The binder, a nanobody, covers a largely helical surface of 4-carboxymuconolactone decarboxylase from Hyphomicrobiales, where aromatic and aliphatic side chains lie among charged and polar ones. Every structure and outcome here is a computed estimate, and nothing has been measured.

Target sequence: MRRLIGENNYRERSEHVRSFGAELQEVAEQFVFEEVWMREGLDWRSRSLLCLGALTARGMWRPLRLHLHGAFNNGLTETEIREAIIHLAVYCGFPNASEANHVVEQVLAERRRPEPDAKE

Starting nanobody: EVQLQASGGGLVQAGGSLRLSCAASGSKYPINLMAWYRQSPGKERELVAKSVSGKLYYADSVKGRFTISNDAAKNTVDLQMNSLKPEDTAVYYCNAAWLASDDGLYTPNQVWGQGTQVTVSS

This is the structural model for those sequences.
Amino acid sequence: MRRLIGENNYRERSEHVRSFGAELQEVAEQFVFEEVWMREGLDWRSRSLLCLGALTARGMWRPLRLHLHGAFNNGLTETEIREAIIHLAVYCGFPNASEANHVVEQVLAERRRPEPDAKE
Amino acid sequence: EVQLQASGGGLVQAGGSLRLSCAASGSKYPINLMAWYRQSPGKERELVAKSVSGKLYYADSVKGRFTISNDAAKNTVDLQMNSLKPEDTAVYYCNAAWLASDDGLYTPNQVWGQGTQVTVSS
């Protein structure tokens, strides 16, 4: 029997063996990472900028926070992020751009904060 | 933050061998990709070899001479370089990438190591 996706669900346990979302995670690893982001035609800095734009335009602030961490790791600078949000105000409106700024402030604080013992 | 520690560079005669090693630390996510790139003076950084979820890929210029191996449990990737040529002289950089998946969203991230010099003398 072929188990291309769910192969690690032989033992169902909620916290250590298999979460409810394990199959979606496997799809994401295959599609998002290997089939889309690994494509050579657009670099990861540019892909991150597209994500910031789309998420700001749609007002998806929790996902925007995660993608801002990714954007910094993928080589975007604080200055480039600031310029991107200024640019987005023209096309997404100032309220969305202002909220995106608040999310950036949160992300910058998170990246400067020493790791708490409980989170390790 | 994820940090990469690379080692193993140096000077070697043409035809010789070197082994590079790179270890990732500080990641709260599984590392999905580990790779070696190199850069010669005046040239752009180029891929040498990568491991993506266990699949191995090599640049044409190193196929048959270089072998990449990864240990996902230790988050390490090694590059065995055999039959070295003067053209392999470069700074070699380790690269790692992972998929962050908090709150049901999926975001690829990457990090680069500091680089290690490999010099192949004639």

Residues are numbered sequentially along each chain, not by an antibody scheme. Each mutant is made from the working design, the best so far, and compared with it.

## Mutant 1: K50F

Would K50F make a stronger or a weaker candidate?

Prediction: Neither; it seems equivalent. In CDR2, Lys50 only grazes the target's Met38, whereas phenylalanine packs against it. The pose shifts, and the binder's Ser53 loses its hydrogen bond to the target's Glu34, so gains and losses may cancel. Lys50 stays.

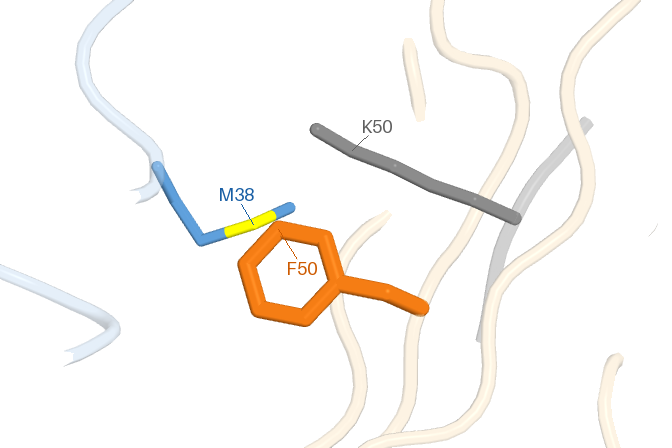
K50F beside the target's Met38, with the old side chain gray, the new one orange and target residues blue. These views use one predicted model apiece and draw its polar contacts as dashes; the discussion ignores those that don't recur across predictions.

## Mutant 2: S53R

How does S53R change binding?

Prediction: It leaves binding about as is. Ser53 in CDR2 hydrogen-bonds to the target's Glu34, while arginine forms salt bridges with both Glu34 and the target's Glu29. Charge pairing may barely repay the cost of shedding water. Ser53 stays.

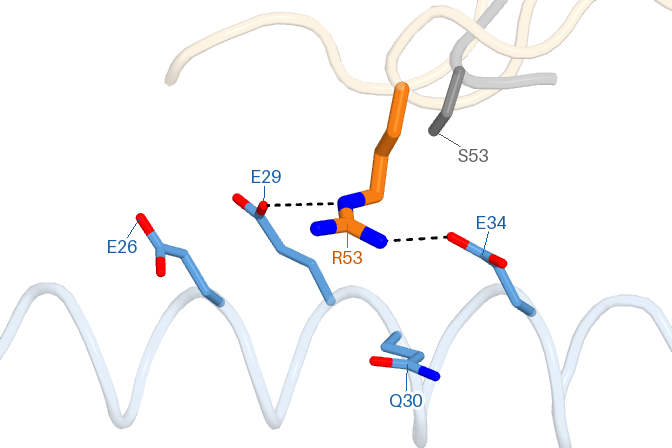
S53R with the target's Glu26, Glu29, Gln30 and Glu34.

## Mutant 3: T107Y

Any binding penalty from T107Y?

Prediction: Yes, a penalty. Thr107 in CDR3 rests against the target's Leu66 and His67, hydrogen-bonding to the latter. With tyrosine, no reliable pose emerges; the ring may be too large for this spot. The mutation is dropped.

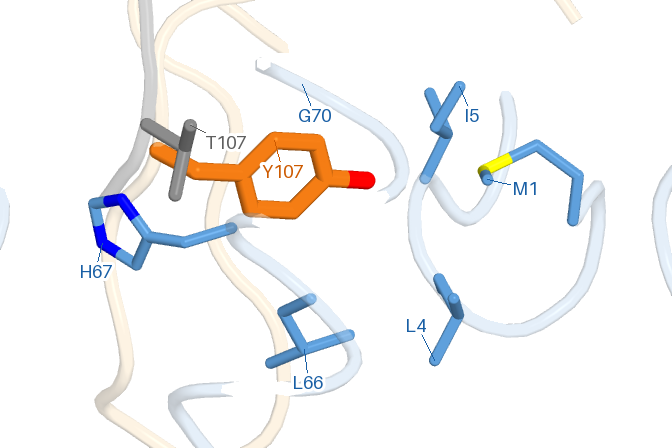
T107Y with target residues including Leu66, His67 and Gly70.

## Mutant 4: D103E

Is the D103E mutant a stronger or a weaker candidate?

Prediction: About equal, it seems. Asp103 in CDR3 forms a salt bridge with the target's Arg62, while the longer glutamate finds no lasting partner. That bridge appears dispensable. Asp103 stays.

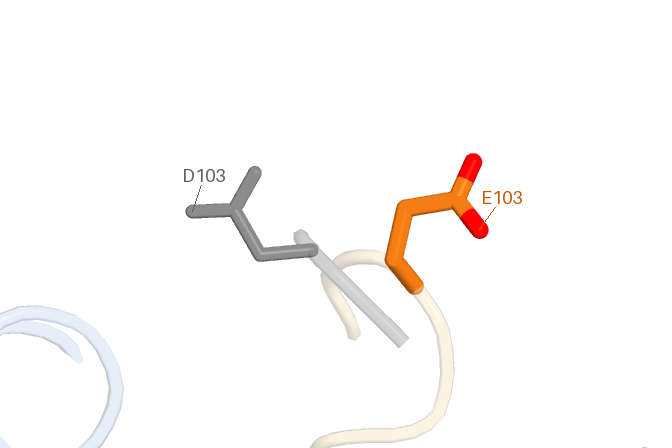
D103E, with the old binder laid onto the new pose and no target residue near enough to draw.

## Mutant 5: A100R and Q110G

What do A100R and Q110G do to binding?

Prediction: They erode it severely. In CDR3, Ala100 touches the target's Leu66, and Gln110 lies against the target's Trp44 with a backbone hydrogen bond to Asn74. The mutant has no dependable pose. Arginine could crowd the site, or glycine could remove packing and loosen the loop. Both are dropped.

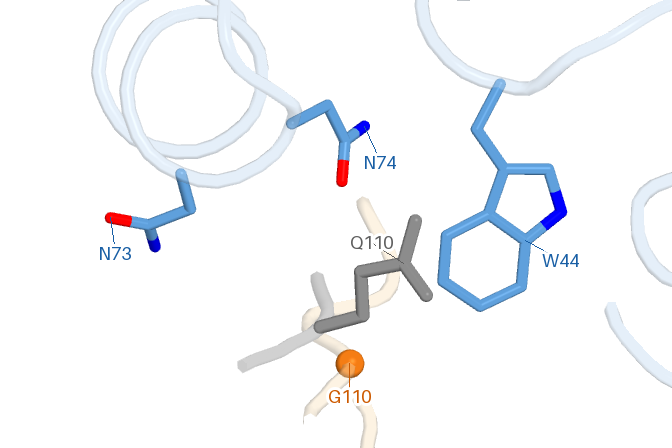
Q110G with the target's Trp44, Asn73 and Asn74.

## Mutant 6: L33E and L99P

Do L33E and L99P carry a binding penalty?

Prediction: Yes, a heavy one. Leu33 in CDR1 packs against the target's Phe33 and Met38, and Leu99 in CDR3 against its Ala28 and Glu29. The mutant's placement is uncertain. A charge on a greasy patch and a proline constraining the loop are both plausible causes. Both leucines stay.

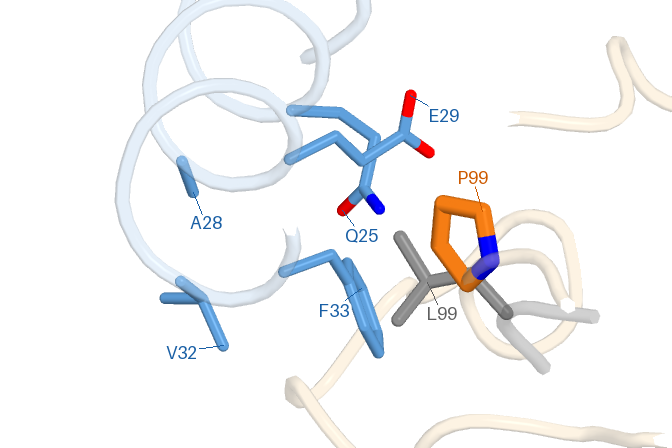
L99P with target residues including Ala28, Glu29 and Phe33.

## Mutant 7: N109F

Would N109F make a stronger or a weaker candidate?

Prediction: Much stronger, it seems. Asn109 in CDR3 contacts only the target's Asn73, with a hydrogen bond. Phenylalanine spreads across the target's Leu66, His69, Gly70 and Asn73, probably burying surface that asparagine leaves open; glycine, lacking a side chain, makes room for a ring.

The pose shifts, bringing the binder's Leu99 onto the target's Phe33 and Leu105 onto its Met60, although Thr107 loses its hydrogen bond. This mutant becomes the working design.

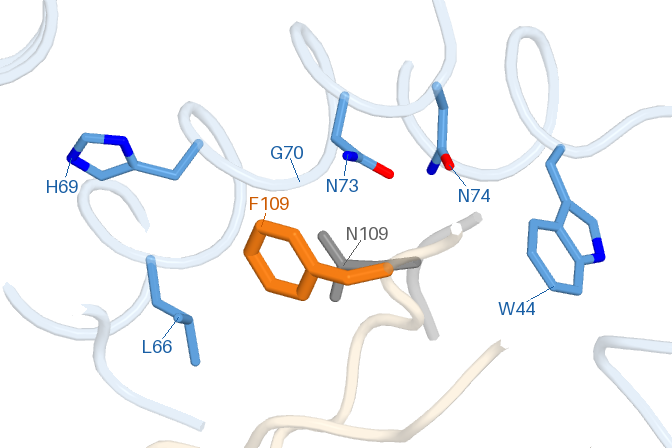
N109F with target residues including Leu66, His69, Gly70 and Asn73.

## Mutant 8: Q110M

How does Q110M affect binding?

Prediction: It makes little difference. Despite a shift in pose, methionine, like glutamine, lies against the target's Trp44 and makes a backbone hydrogen bond, now to Asn73. Either long side chain seems to serve. Gln110 stays.

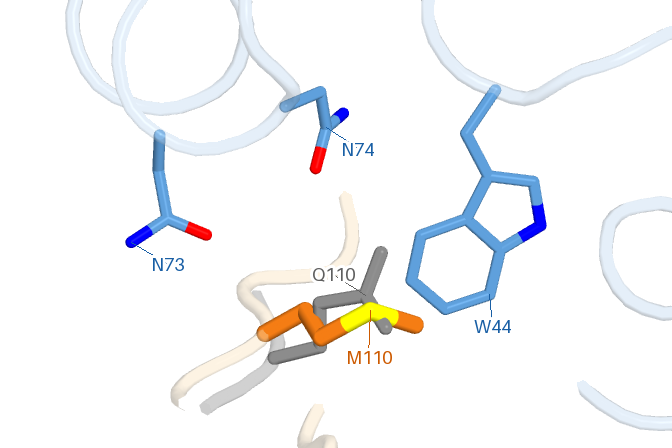
Q110M with the target's Trp44, Asn73 and Asn74.

## Mutant 9: V52I

Any binding penalty from V52I?

Prediction: None, and no bonus either. At this CDR2 position, valine and isoleucine both touch the target's Phe33 and Glu34. The pose adjusts, but the extra carbon reaches no new partner. Val52 stays.

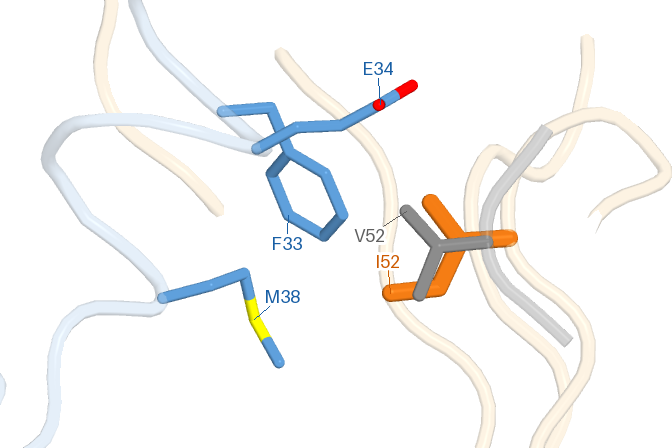
V52I with the target's Phe33, Glu34 and Met38.

## Mutant 10: P108V

Is the P108V mutant a stronger or a weaker candidate?

Prediction: Stronger, it seems. Pro108 in CDR3 sits against the target's Trp37 and Trp44. In a shifted pose, valine keeps both, adds the target's Phe33 and makes a backbone hydrogen bond to Asn74, which the binder's Gln110 now also hydrogen-bonds. A compact, branched side chain appears to suit this aromatic cluster. P108V joins the working design.

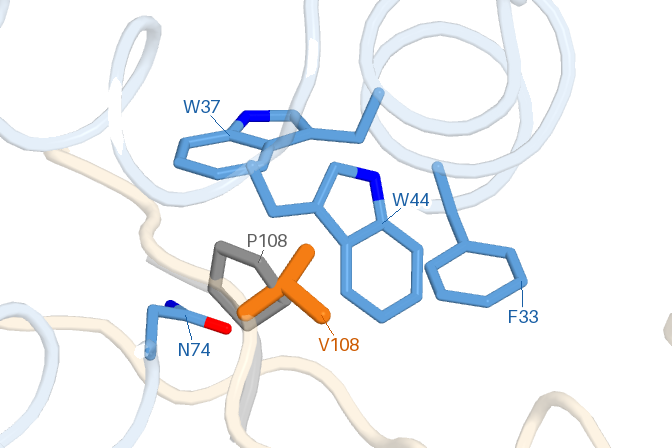
P108V with the target's Phe33, Trp37, Trp44 and Asn74.

## Mutant 11: S53T and V108W

What do S53T and V108W do to binding?

Prediction: They erode it sharply. Threonine preserves serine's hydrogen bond to the target's Glu34. Tryptophan keeps valine's aromatic partners and reaches the target's Met38, but the pose moves. The hydrogen bonds from binder positions 108 and 110 to Asn74 vanish, and the binder's Ala97 leaves the target's Phe33 and Trp44. Overfilling is the likelier cause, though neither mutation is tested alone. Both are dropped.

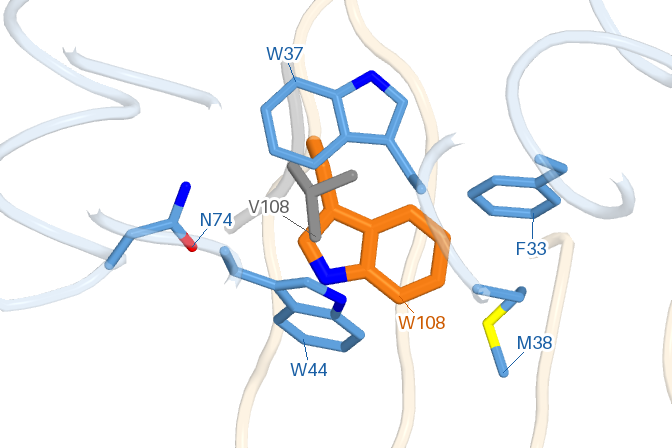
V108W with the target's Phe33, Trp37, Met38, Trp44 and Asn74.

## Mutant 12: L105H and Y106D

Is there a binding penalty from L105H and Y106D?

Prediction: Yes, there is. In CDR3, histidine keeps Leu105's contacts with the target's Met60 and Pro63, while the backbone hydrogen bond to His67 passes to position 106. Aspartate there gives up Tyr106's packing against the target's Glu29 and Val32. The pose shifts, and the binder's Lys55 loses its salt bridge to Glu34. Reduced nonpolar contact may be responsible. Neither mutation is kept.

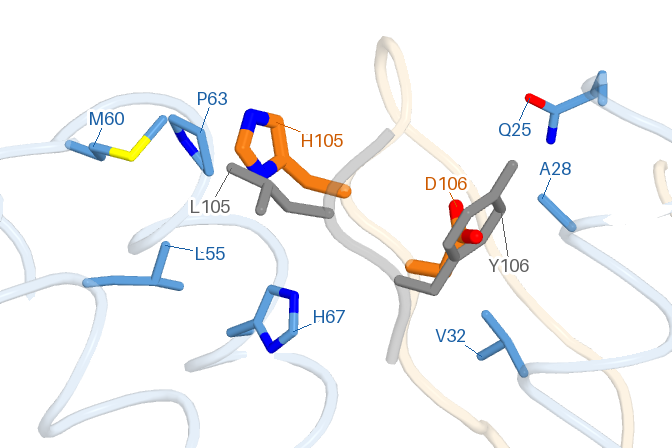
L105H and Y106D with target residues including Val32, Met60, Pro63 and His67.

## Mutant 13: Y29R and S53N

Would Y29R with S53N make a stronger or a weaker candidate?

Prediction: Stronger, it seems. Tyr29 in CDR1 has no consistent target contact, whereas arginine forms a salt bridge with the target's Glu29. Asn53 keeps serine's hydrogen bond to the target's Glu34 and also packs against it. Both plausibly suit this acidic stretch, so neither gets sole credit. Both enter the working design.

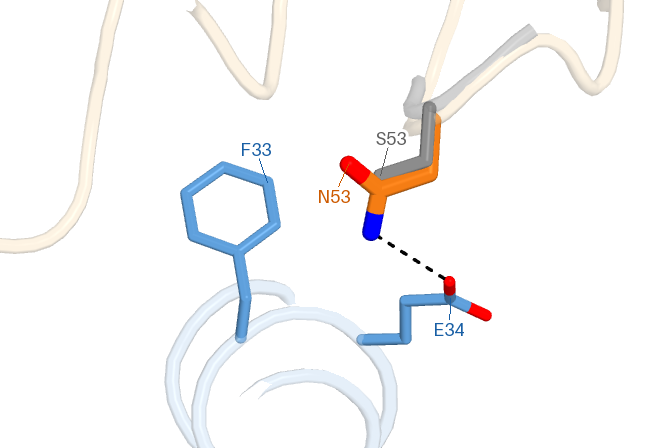
S53N with the target's Phe33 and Glu34.

## Mutant 14: A100S

How does A100S change binding?

Prediction: It leaves binding much the same. Serine touches the target's Leu66 just as alanine does, and its hydroxyl gains no hydrogen bond to the target. Ala100 stays.

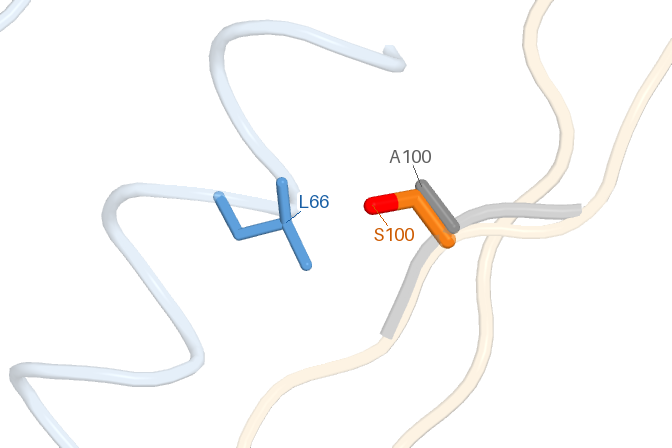
A100S beside the target's Leu66.

## Mutant 15: F109S

Any binding penalty from F109S?

Prediction: Yes, a penalty. Serine hydrogen-bonds to the target's Asn73 but abandons the ring's packing across Leu66, His69 and Gly70. The binder's Gln110 also loses its backbone bond to Asn73. As with asparagine, a polar contact seems a poor substitute for covering this patch. Phe109 stays.

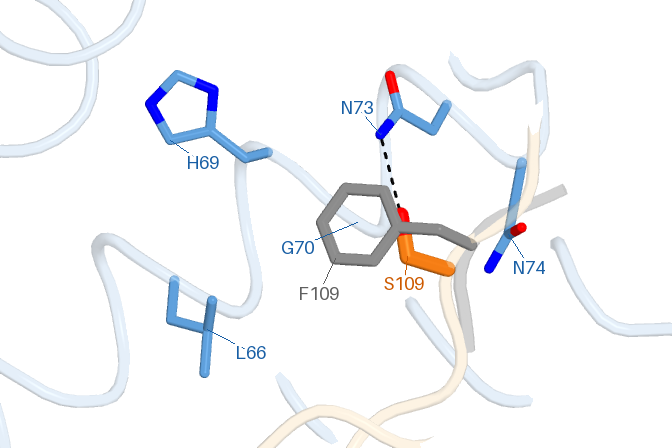
F109S with the target's Leu66, His69, Gly70, Asn73 and Asn74.

## Mutant 16: D103L

Is the D103L mutant a stronger or a weaker candidate?

Prediction: Neither; it seems equivalent. Asp103 now merely brushes the target's Pro63, while leucine packs against Pro63 and the target's Arg62. Elsewhere, the binder's Arg29 loses its salt bridge, which may offset the gain or simply matter little. Asp103 stays.

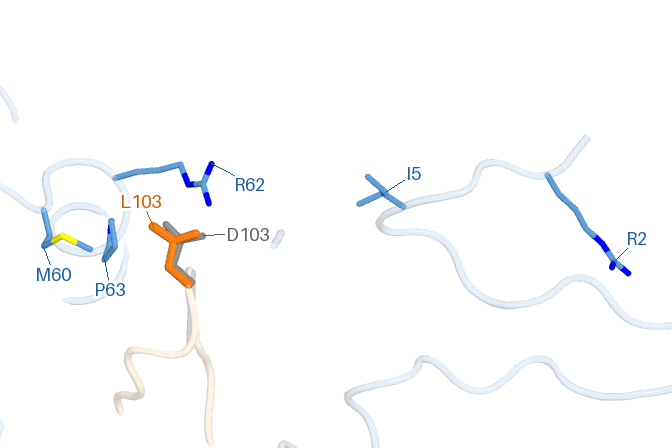
D103L with target residues including Met60, Arg62 and Pro63.

## What this target wants

The best design carries Y29R, S53N, P108V and N109F. It is predicted to bind far better than the starting nanobody, with a confidently modelled interface.

Final sequence: EVQLQASGGGLVQAGGSLRLSCAASGSKRPINLMAWYRQSPGKERELVAKSVNGKLYYADSVKGRFTISNDAAKNTVDLQMNSLKPEDTAVYYCNAAWLASDDGLYTVFQVWGQGTQVTVSS

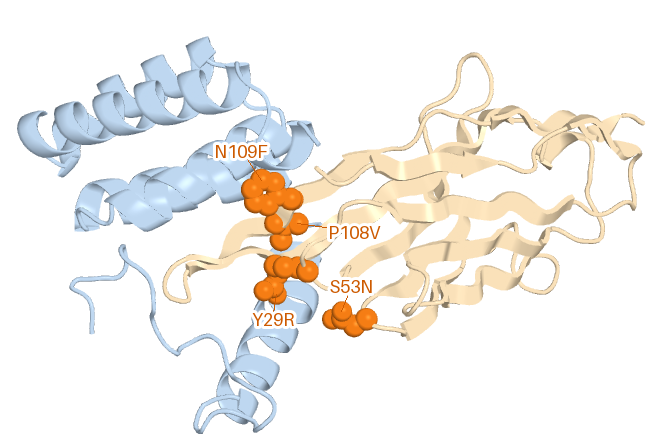
The final complex, with the target pale blue, the binder pale orange and side chains that differ from the start as orange spheres.

The predictions favor close nonpolar packing by CDR3. The clearest preferences are phenylalanine at binder position 109, covering the target's Leu66, His69, Gly70 and Asn73, and compact valine at 108, against its Phe33, Trp37 and Trp44. Around them, the modelled interface keeps small residues at 100 and 107, a long side chain at 110, leucines at 33, 99 and 105, and tyrosine at 106.

Near the target's Glu29 and Glu34, the predictions favor the binder's Arg29 and Asn53 together, although added salt bridges do not always help. Binder positions 50, 52 and 103 tolerate the substitutions tried.

They disfavor small polar residues at 109 and tyrosine at 107. Tryptophan at 108, arginine at 100, glycine at 110, glutamate at 33, proline at 99, histidine at 105 and aspartate at 106 also call for caution, though each appears only in a double mutant.